Side-chain substitutions in a minibinder against an EcoEI R protein C-terminal domain

The starting design is a helical minibinder of 94 residues that lays its first two helices across a largely helical face of its target, an EcoEI R protein C-terminal domain-containing protein from a Bacillota bacterium. All structures and binding changes described here are computed predictions, unconfirmed by measurement.

Target sequence: MIHLAREDVLRGLERFRSIAKQDFLASNLTGNPDFWAAQAAARREQYDRLIEAIQESGVSGAVEQAIEWYNELPPLHEEPEFGKPDARGKKQALEVFFKAVGIDRRTIRDARDQKAARM

Starting design: SEIKDRLKLLKRLVSQIMDLLSESDSEEGREEVAEDLQFLAIYIEVFLDEDTDDVSRSSSSSSSDDDDEDIKILSQEAELLSFLQSLFRSLSSR

A model of the two together, with the target as the first chain:
């Protein structure tokens, strides 16, 4: 169930994008600048895609698209530290979006399980 | 380490939020900051819990609450304010 009005979701996404921009700019303060710059850039791009999806299809349509994007991500739980910064950034951005709109992990996991069952 | 890096980025973010709080004189600015606090709490929760899949609770391990509340104090606003006040205190202790 979606808890926020469209305007509030867009405002939240713009805030999250701004955080990603600041993390990109601050990446040189970290012990692994290349990873954090790439991870932050991927988050910024993902938030832009979500904003566009909301503008085209509303919040509900963007949620459906976001679930598809989330299910396309490679497995990351076995990835070594600092591995796959782009995929990690996309995953984080999508999880932030899901939390902001009130989609719990059970709904996301069920969609993934349905996809796996077709294989 | 990755955790050290995450803390550096978070500390920088908190400093920026504190600047926003200190600059908010208008009613619109205060309302915007209140909404930012909500989204900030969501971001921080995901950012600190990323890639572990273990939600166990590092933030809930606030140490000595043995004589306090049997009831989980349920309030996303209260948790957010307590978190921000802790961050304010940490940054202003210099």
């Amino acid at each position: 169930m979606i808890h926020l009005a469209r305007e509030d979701v867009l405002r939240g996404l713009e805030r999250f994008r701004s955080i990603a921009k600041q993390d990109f700019l601050a990446s040189n303060l970290t012990g692994n600048p290349d990873f954090w710059a790439a991870q932050a850039a991927a988050r910024r791009e993902q938030y832009d895609r979500l904003i566009e999806a909301i503008q085209e299809s509303g919040v509900s349509g963007a949620v459906e698209q976001a679930i598809e994007w989330y299910n396309e991500l490679p497995p990351l739980h076995e990835e070594p530290e600092f591995g796959k910064p782009d995929a990690r950034g996309k995953k984080q951005a999508l999880e932030v979006f899901f939390k902001a709109v009130g989609i719990d992990r059970r709904t996301i996991r069920d969609a993934r399980d349905q996809k796996a069952a077709r294989m | 380490s990755e955790i050290k890096d995450r803390l550096k980025l978070l500390k920088r973010l908190v400093s920026q939020i504190m600047d926003l709080l200190s600059e908010s004189d208008s009613e619109e600015g205060r309302e915007e900051v209140a909404e930012d606090l909500q989204f900030l709490a969501i971001y921080i929760e995901v950012f600190l819990d990323e890639d572990t899949d273990d939600v166990s609770r590092s933030s809930s391990s606030s140490s000595s609450d043995d004589d306090d509340e049997d009831i989980k104090i349920l309030s996303q606003e209260a948790e957010l304010l307590s978190f921000l006040q802790s961050l304010f205190r940490s940054l202003s202790s210099r």

On binder helix 1, E2, D5, R6 and L9 gather around target W36, while L13 and Q16 reach target I19 and Q22. On binder helix 2, E32, E35 and D36 face target R11 and R15, F39 and Y43 rest against target F16, and I42, E45 and V46 meet target K99. Each variant is made from, and compared with, the best design so far, called the parent.

Predicted binding of the target improves after Q16R. The glutamine, on helix 1, forms a hydrogen bond to target Q22, and the arginine keeps that bond while also packing against the same residue. Its longer side chain probably buries more surface without giving up a polar tip. Nearby, binder R12 gains contact with target L29. Q16R is carried forward.

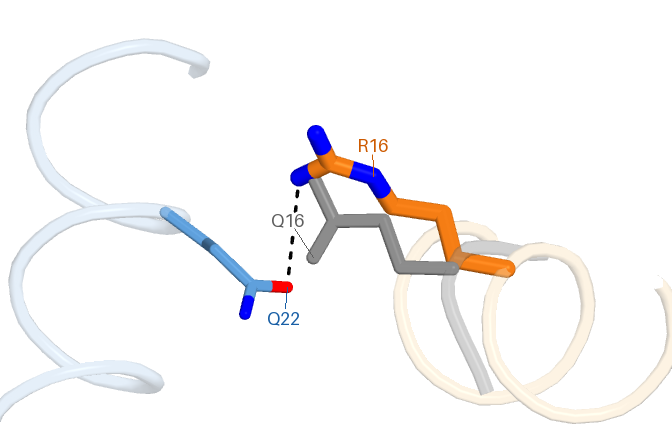
Q16R beside target Q22, with the old side chain in gray, the new one in orange and the target in blue. Dashes in these pictures mark polar contacts in a single prediction; a bond that most other predictions lack is treated as absent in the text.

According to the structural model, F39S increases binding to the target. The phenylalanine on helix 2 lies against target G12, R15 and F16, and serine retains the contacts with R15 and F16. Binder E35 also comes to rest against target R15, which suggests that removing the ring lets the helix settle more comfortably. This variant becomes the parent.

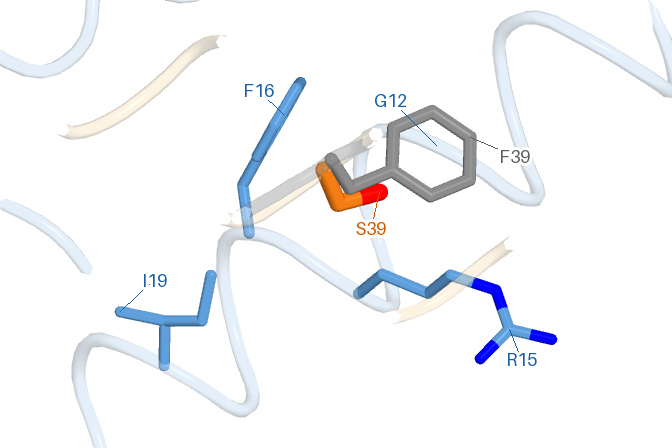
F39S with target G12, R15, F16 and I19.

By the model's reckoning, the D5R variant is a far weaker binder than the parent. The aspartate on helix 1 nestles against target T30 and W36, forming hydrogen bonds to W36 and the backbone of target G31. With arginine the binder cannot be placed reliably. A long, positive hydrogen-bond donor is presumably a poor replacement for a short acceptor beside this loop.

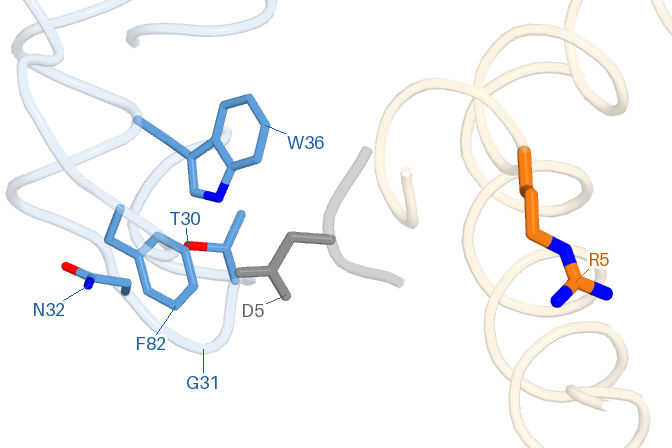
D5R laid onto the parent's pose, with target T30, G31, N32 and W36.

Computed affinity after E2L, R16Y and D36E together stands below that of the parent. On helix 1, L2 keeps the packing against target F35, W36, E81 and F82 but cannot form the glutamate's salt bridge to target R88, and Y16 loses the hydrogen bond to target Q22. On helix 2, E36 preserves the salt bridge to target R15, although binder E32 loses its own. The missing polar contacts may explain the decline, but no single substitution can be blamed.

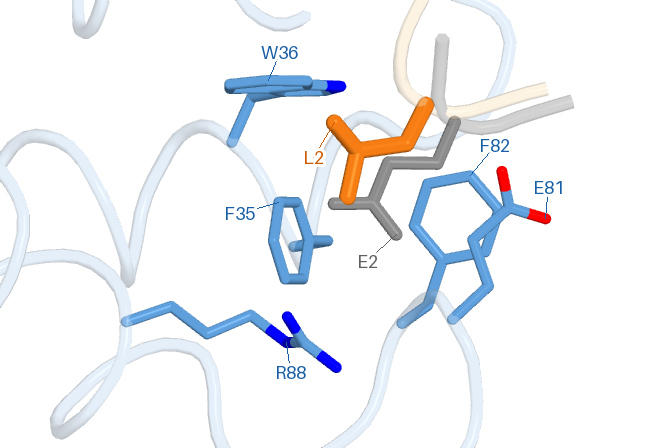
E2L with target F35, W36, E81, F82 and R88.

One would expect the L9W variant to bind the target far more weakly than the parent. The leucine on helix 1 fits among target A26, T30 and W36, whereas the tryptophan variant yields no dependable arrangement of the complex. The indole is probably too bulky for this space.

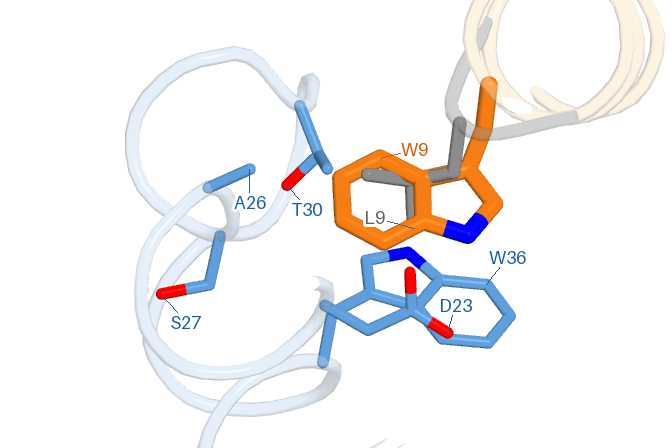
L9W with target D23, A26, S27, T30 and W36.

For L9A, the model expects binding to fall sharply. Again the binder has no trustworthy placement, and a methyl group would likely leave a gap where leucine meets target A26, T30 and W36. Taken with L9W, this suggests that hydrophobicity alone is insufficient and that the side chain must also match the size of the site.

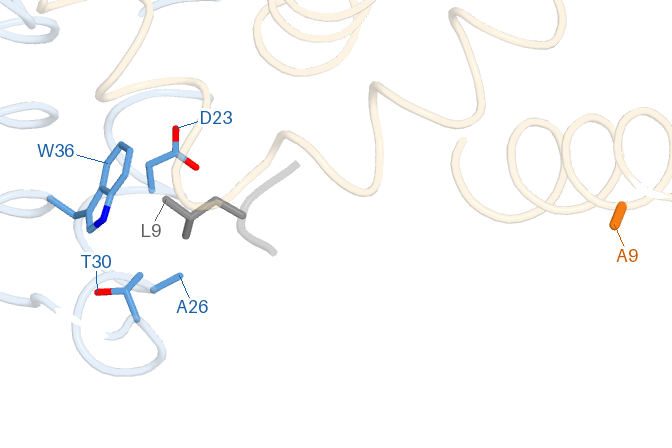
L9A laid onto the parent's pose, with target D23, A26, T30 and W36.

Modelled binding after S39T remains comparable to the parent's. Threonine touches target R15 and F16 just as serine does, so the position seems to accommodate either small side chain more readily than phenylalanine. The parent keeps S39.

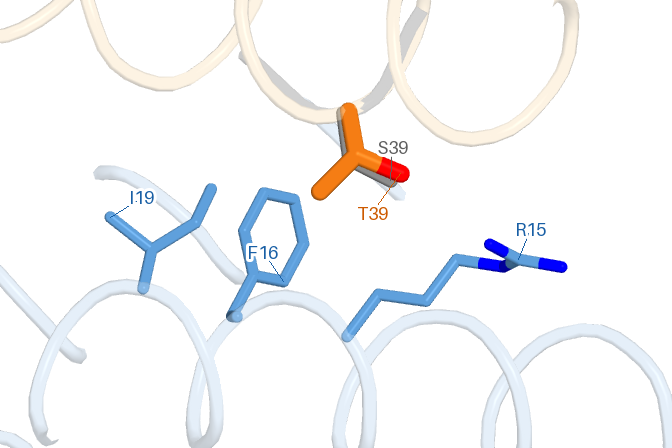
S39T with target R15, F16 and I19.

According to the model, D54W increases binding to the target. The aspartate, far along helix 2, has no lasting contact with the target, while the tryptophan lies against target E81 in a loop. The large ring plausibly extends the interface and removes a negative charge from the neighbourhood of that glutamate. Binder E50 also exchanges a salt bridge with target K91 for one with target R88. D54W is retained.

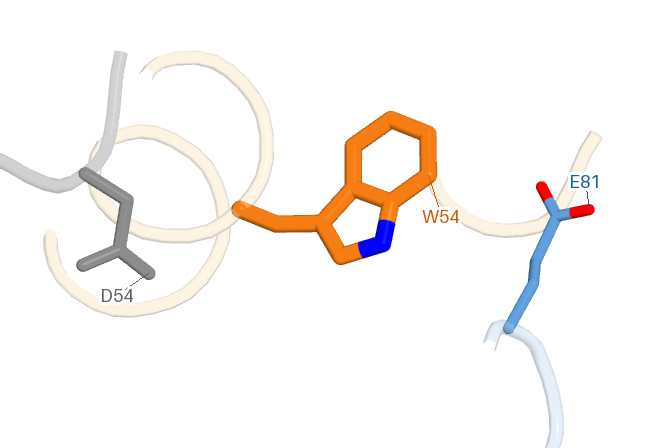
D54W beside target E81, with the earlier binder laid onto the new pose.

The E35G variant is reckoned by the model to be about as good a binder as the parent. The glutamate on helix 2 forms salt bridges with target R11 and R15, whereas glycine only grazes R15. Binder E32 picks up a salt bridge to target R11, which may offset the loss. The parent is unchanged.

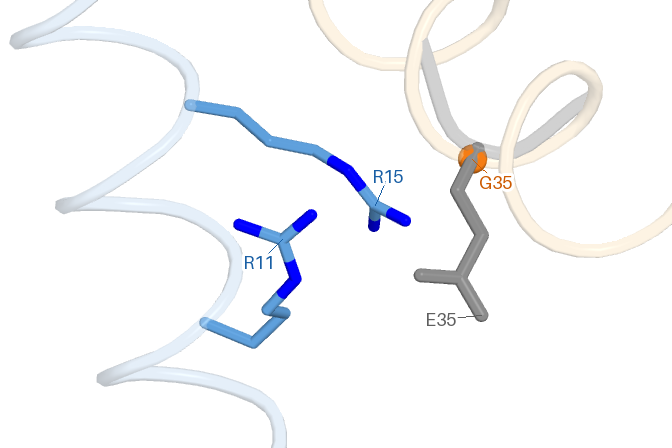
E35G with target R11 and R15.

Predicted affinity after L13P, Y43F and E50K stands far below that of the parent, and the binder shifts on the target. Binder P13 loses the leucine's packing against target I19 and Q22, and proline is also liable to distort helix 1. On helix 2, F43 still touches target I19 but lacks the hydroxyl that bonds to target D23 and R43, while K50 gives up the glutamate's links to target R88 and Q92. Any of these losses could matter, and the variant does not separate them.

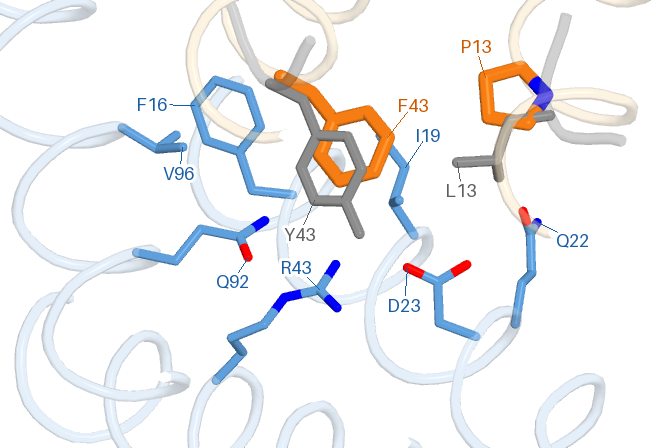
Y43F and L13P with target residues including I19, Q22, D23 and R43.

One would expect the variant combining F47M, E50I and R57A to bind the target more tightly than the parent. All three lie on helix 2. Binder M47 keeps contact with target Q92 but leaves target R43. Binder I50 trades a salt bridge to target R88 and a hydrogen bond to target Q92 for glancing contact with target Q92 and E95, and A57 no longer reaches target H77. Although binder L40 gains packing against target I19, the contacts are mostly losses and do not explain the improvement. The three substitutions are carried forward together.

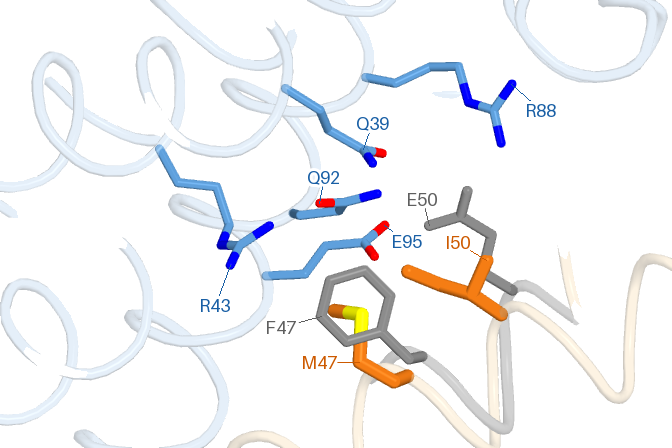
F47M and E50I with target Q39, R43, R88, Q92 and E95.

For K8I, the model expects binding to fall steeply. The lysine on helix 1 lies along target L29 and forms a hydrogen bond to its backbone, while isoleucine scarcely reaches it. Although that target residue is hydrophobic, the site appears to reward the length and donor group of lysine, both absent from a short, branched hydrocarbon.

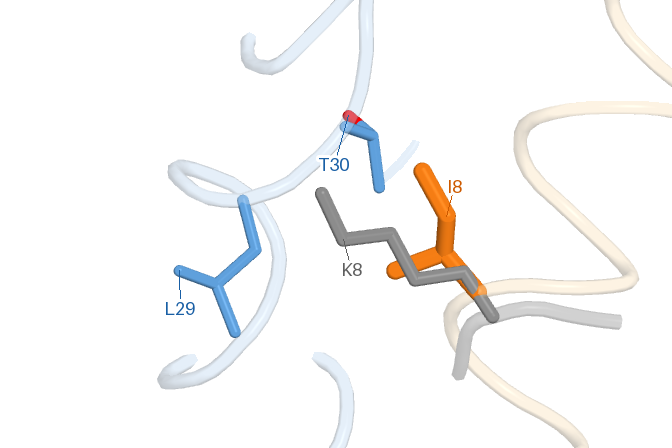
K8I with target L29 and T30.

Computed binding after E35G, now made in the newer parent, remains comparable. Here the glutamate packs and pairs with target R15, and glycine keeps only a faint contact. Binder E32 again gains a salt bridge to target R11, supporting the inference that neighbouring acidic residues can cover for this one. E35 stays.

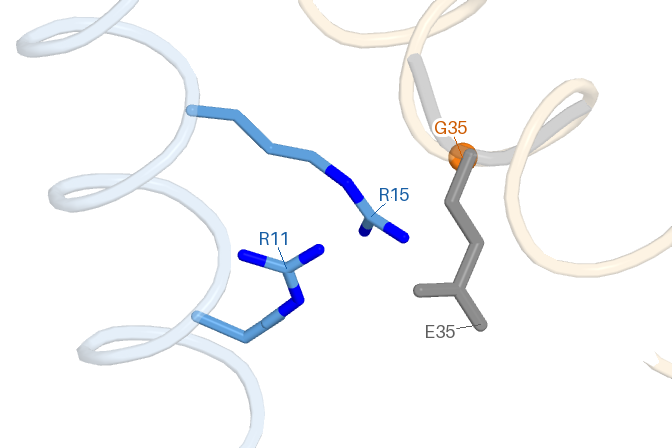
E35G in the newer parent, with target R11 and R15.

According to the structural model, F83Y leaves binding essentially unaffected. The position is on helix 3, and neither ring makes a persistent contact with the target, so the added hydroxyl apparently has no partner there. The substitution is not adopted.

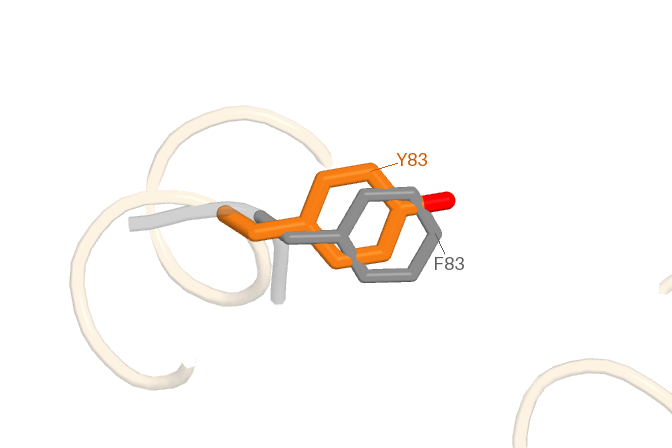
F83Y, with no target residue close enough to be drawn.

By the model's reckoning, the D5L variant is a weaker binder than the parent. Leucine preserves the packing against target T30 and W36 and adds target F82, but it forfeits the hydrogen bonds to target W36 and the G31 backbone. The extra nonpolar contact seems not to repay that loss. Together with D5R, this points to a preference for a compact hydrogen-bond acceptor.

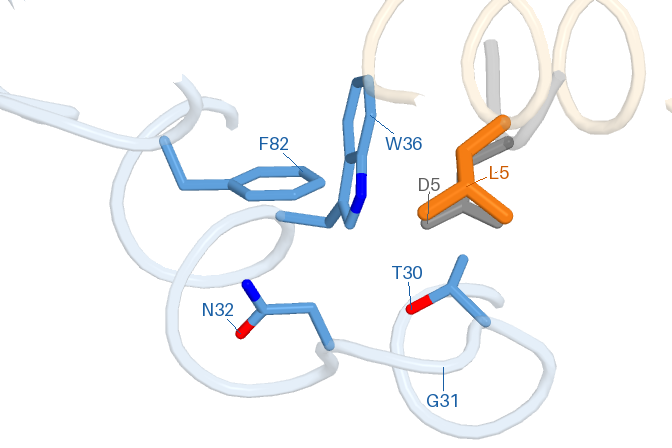
D5L with target T30, G31, N32, W36 and F82.

Predicted affinity after E45Q stands about level with that of the parent. The glutamate on helix 2 packs against target K99 and forms a salt bridge with it, whereas glutamine only brushes it. The ion pair may be worth little, as is common on protein surfaces, or a regained bridge between binder E35 and target R11 may compensate. The parent keeps E45.

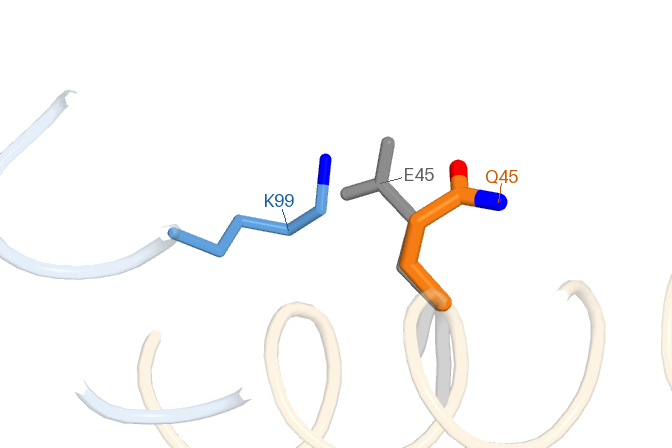
E45Q beside target K99.

The best design overall carries Q16R, F39S, F47M, E50I, D54W and R57A. It is predicted to bind far better than the starting design, and its interface is modelled with confidence.

Final design: SEIKDRLKLLKRLVSRIMDLLSESDSEEGREEVAEDLQSLAIYIEVMLDIDTDWVSASSSSSSSDDDDEDIKILSQEAELLSFLQSLFRSLSSR

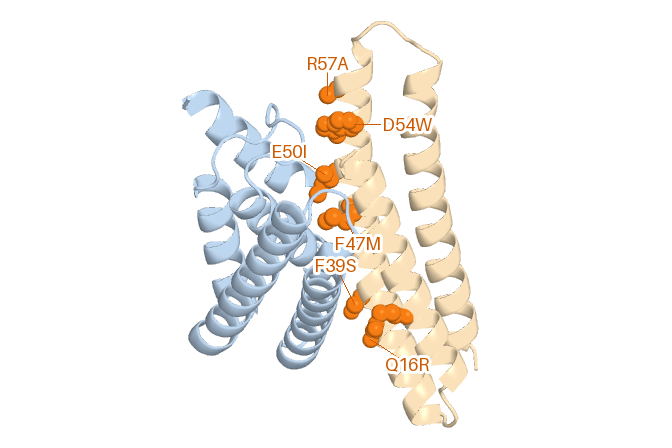
The final complex, with the target in pale blue, the binder in pale orange and the side chains that differ from the start as orange spheres.

The predictions favor, above all, a close fit between binder helix 1 and the target surface formed by A26, L29, T30, G31 and W36. This calls for a short acceptor such as aspartate at binder position 5, a long donor such as lysine at 8 and a leucine-sized hydrophobic residue at 9. Further along, arginine is preferred to glutamine at 16, opposite target Q22. Binder E2, L13 and Y43 also appear worth keeping, although they are changed only in combinations.

On helix 2, the predictions favor a small residue at 39, tryptophan at 54 against target E81, and M47, I50 and A57 as a set. Acidic binder residues complement target R15 and K99, but the salt bridges from positions 35 and 45 each appear dispensable. The changes to avoid are a return to phenylalanine at 39, a much larger or smaller residue at 9, loss of the hydrogen bonds at 5 or 8, and probably proline within helix 1.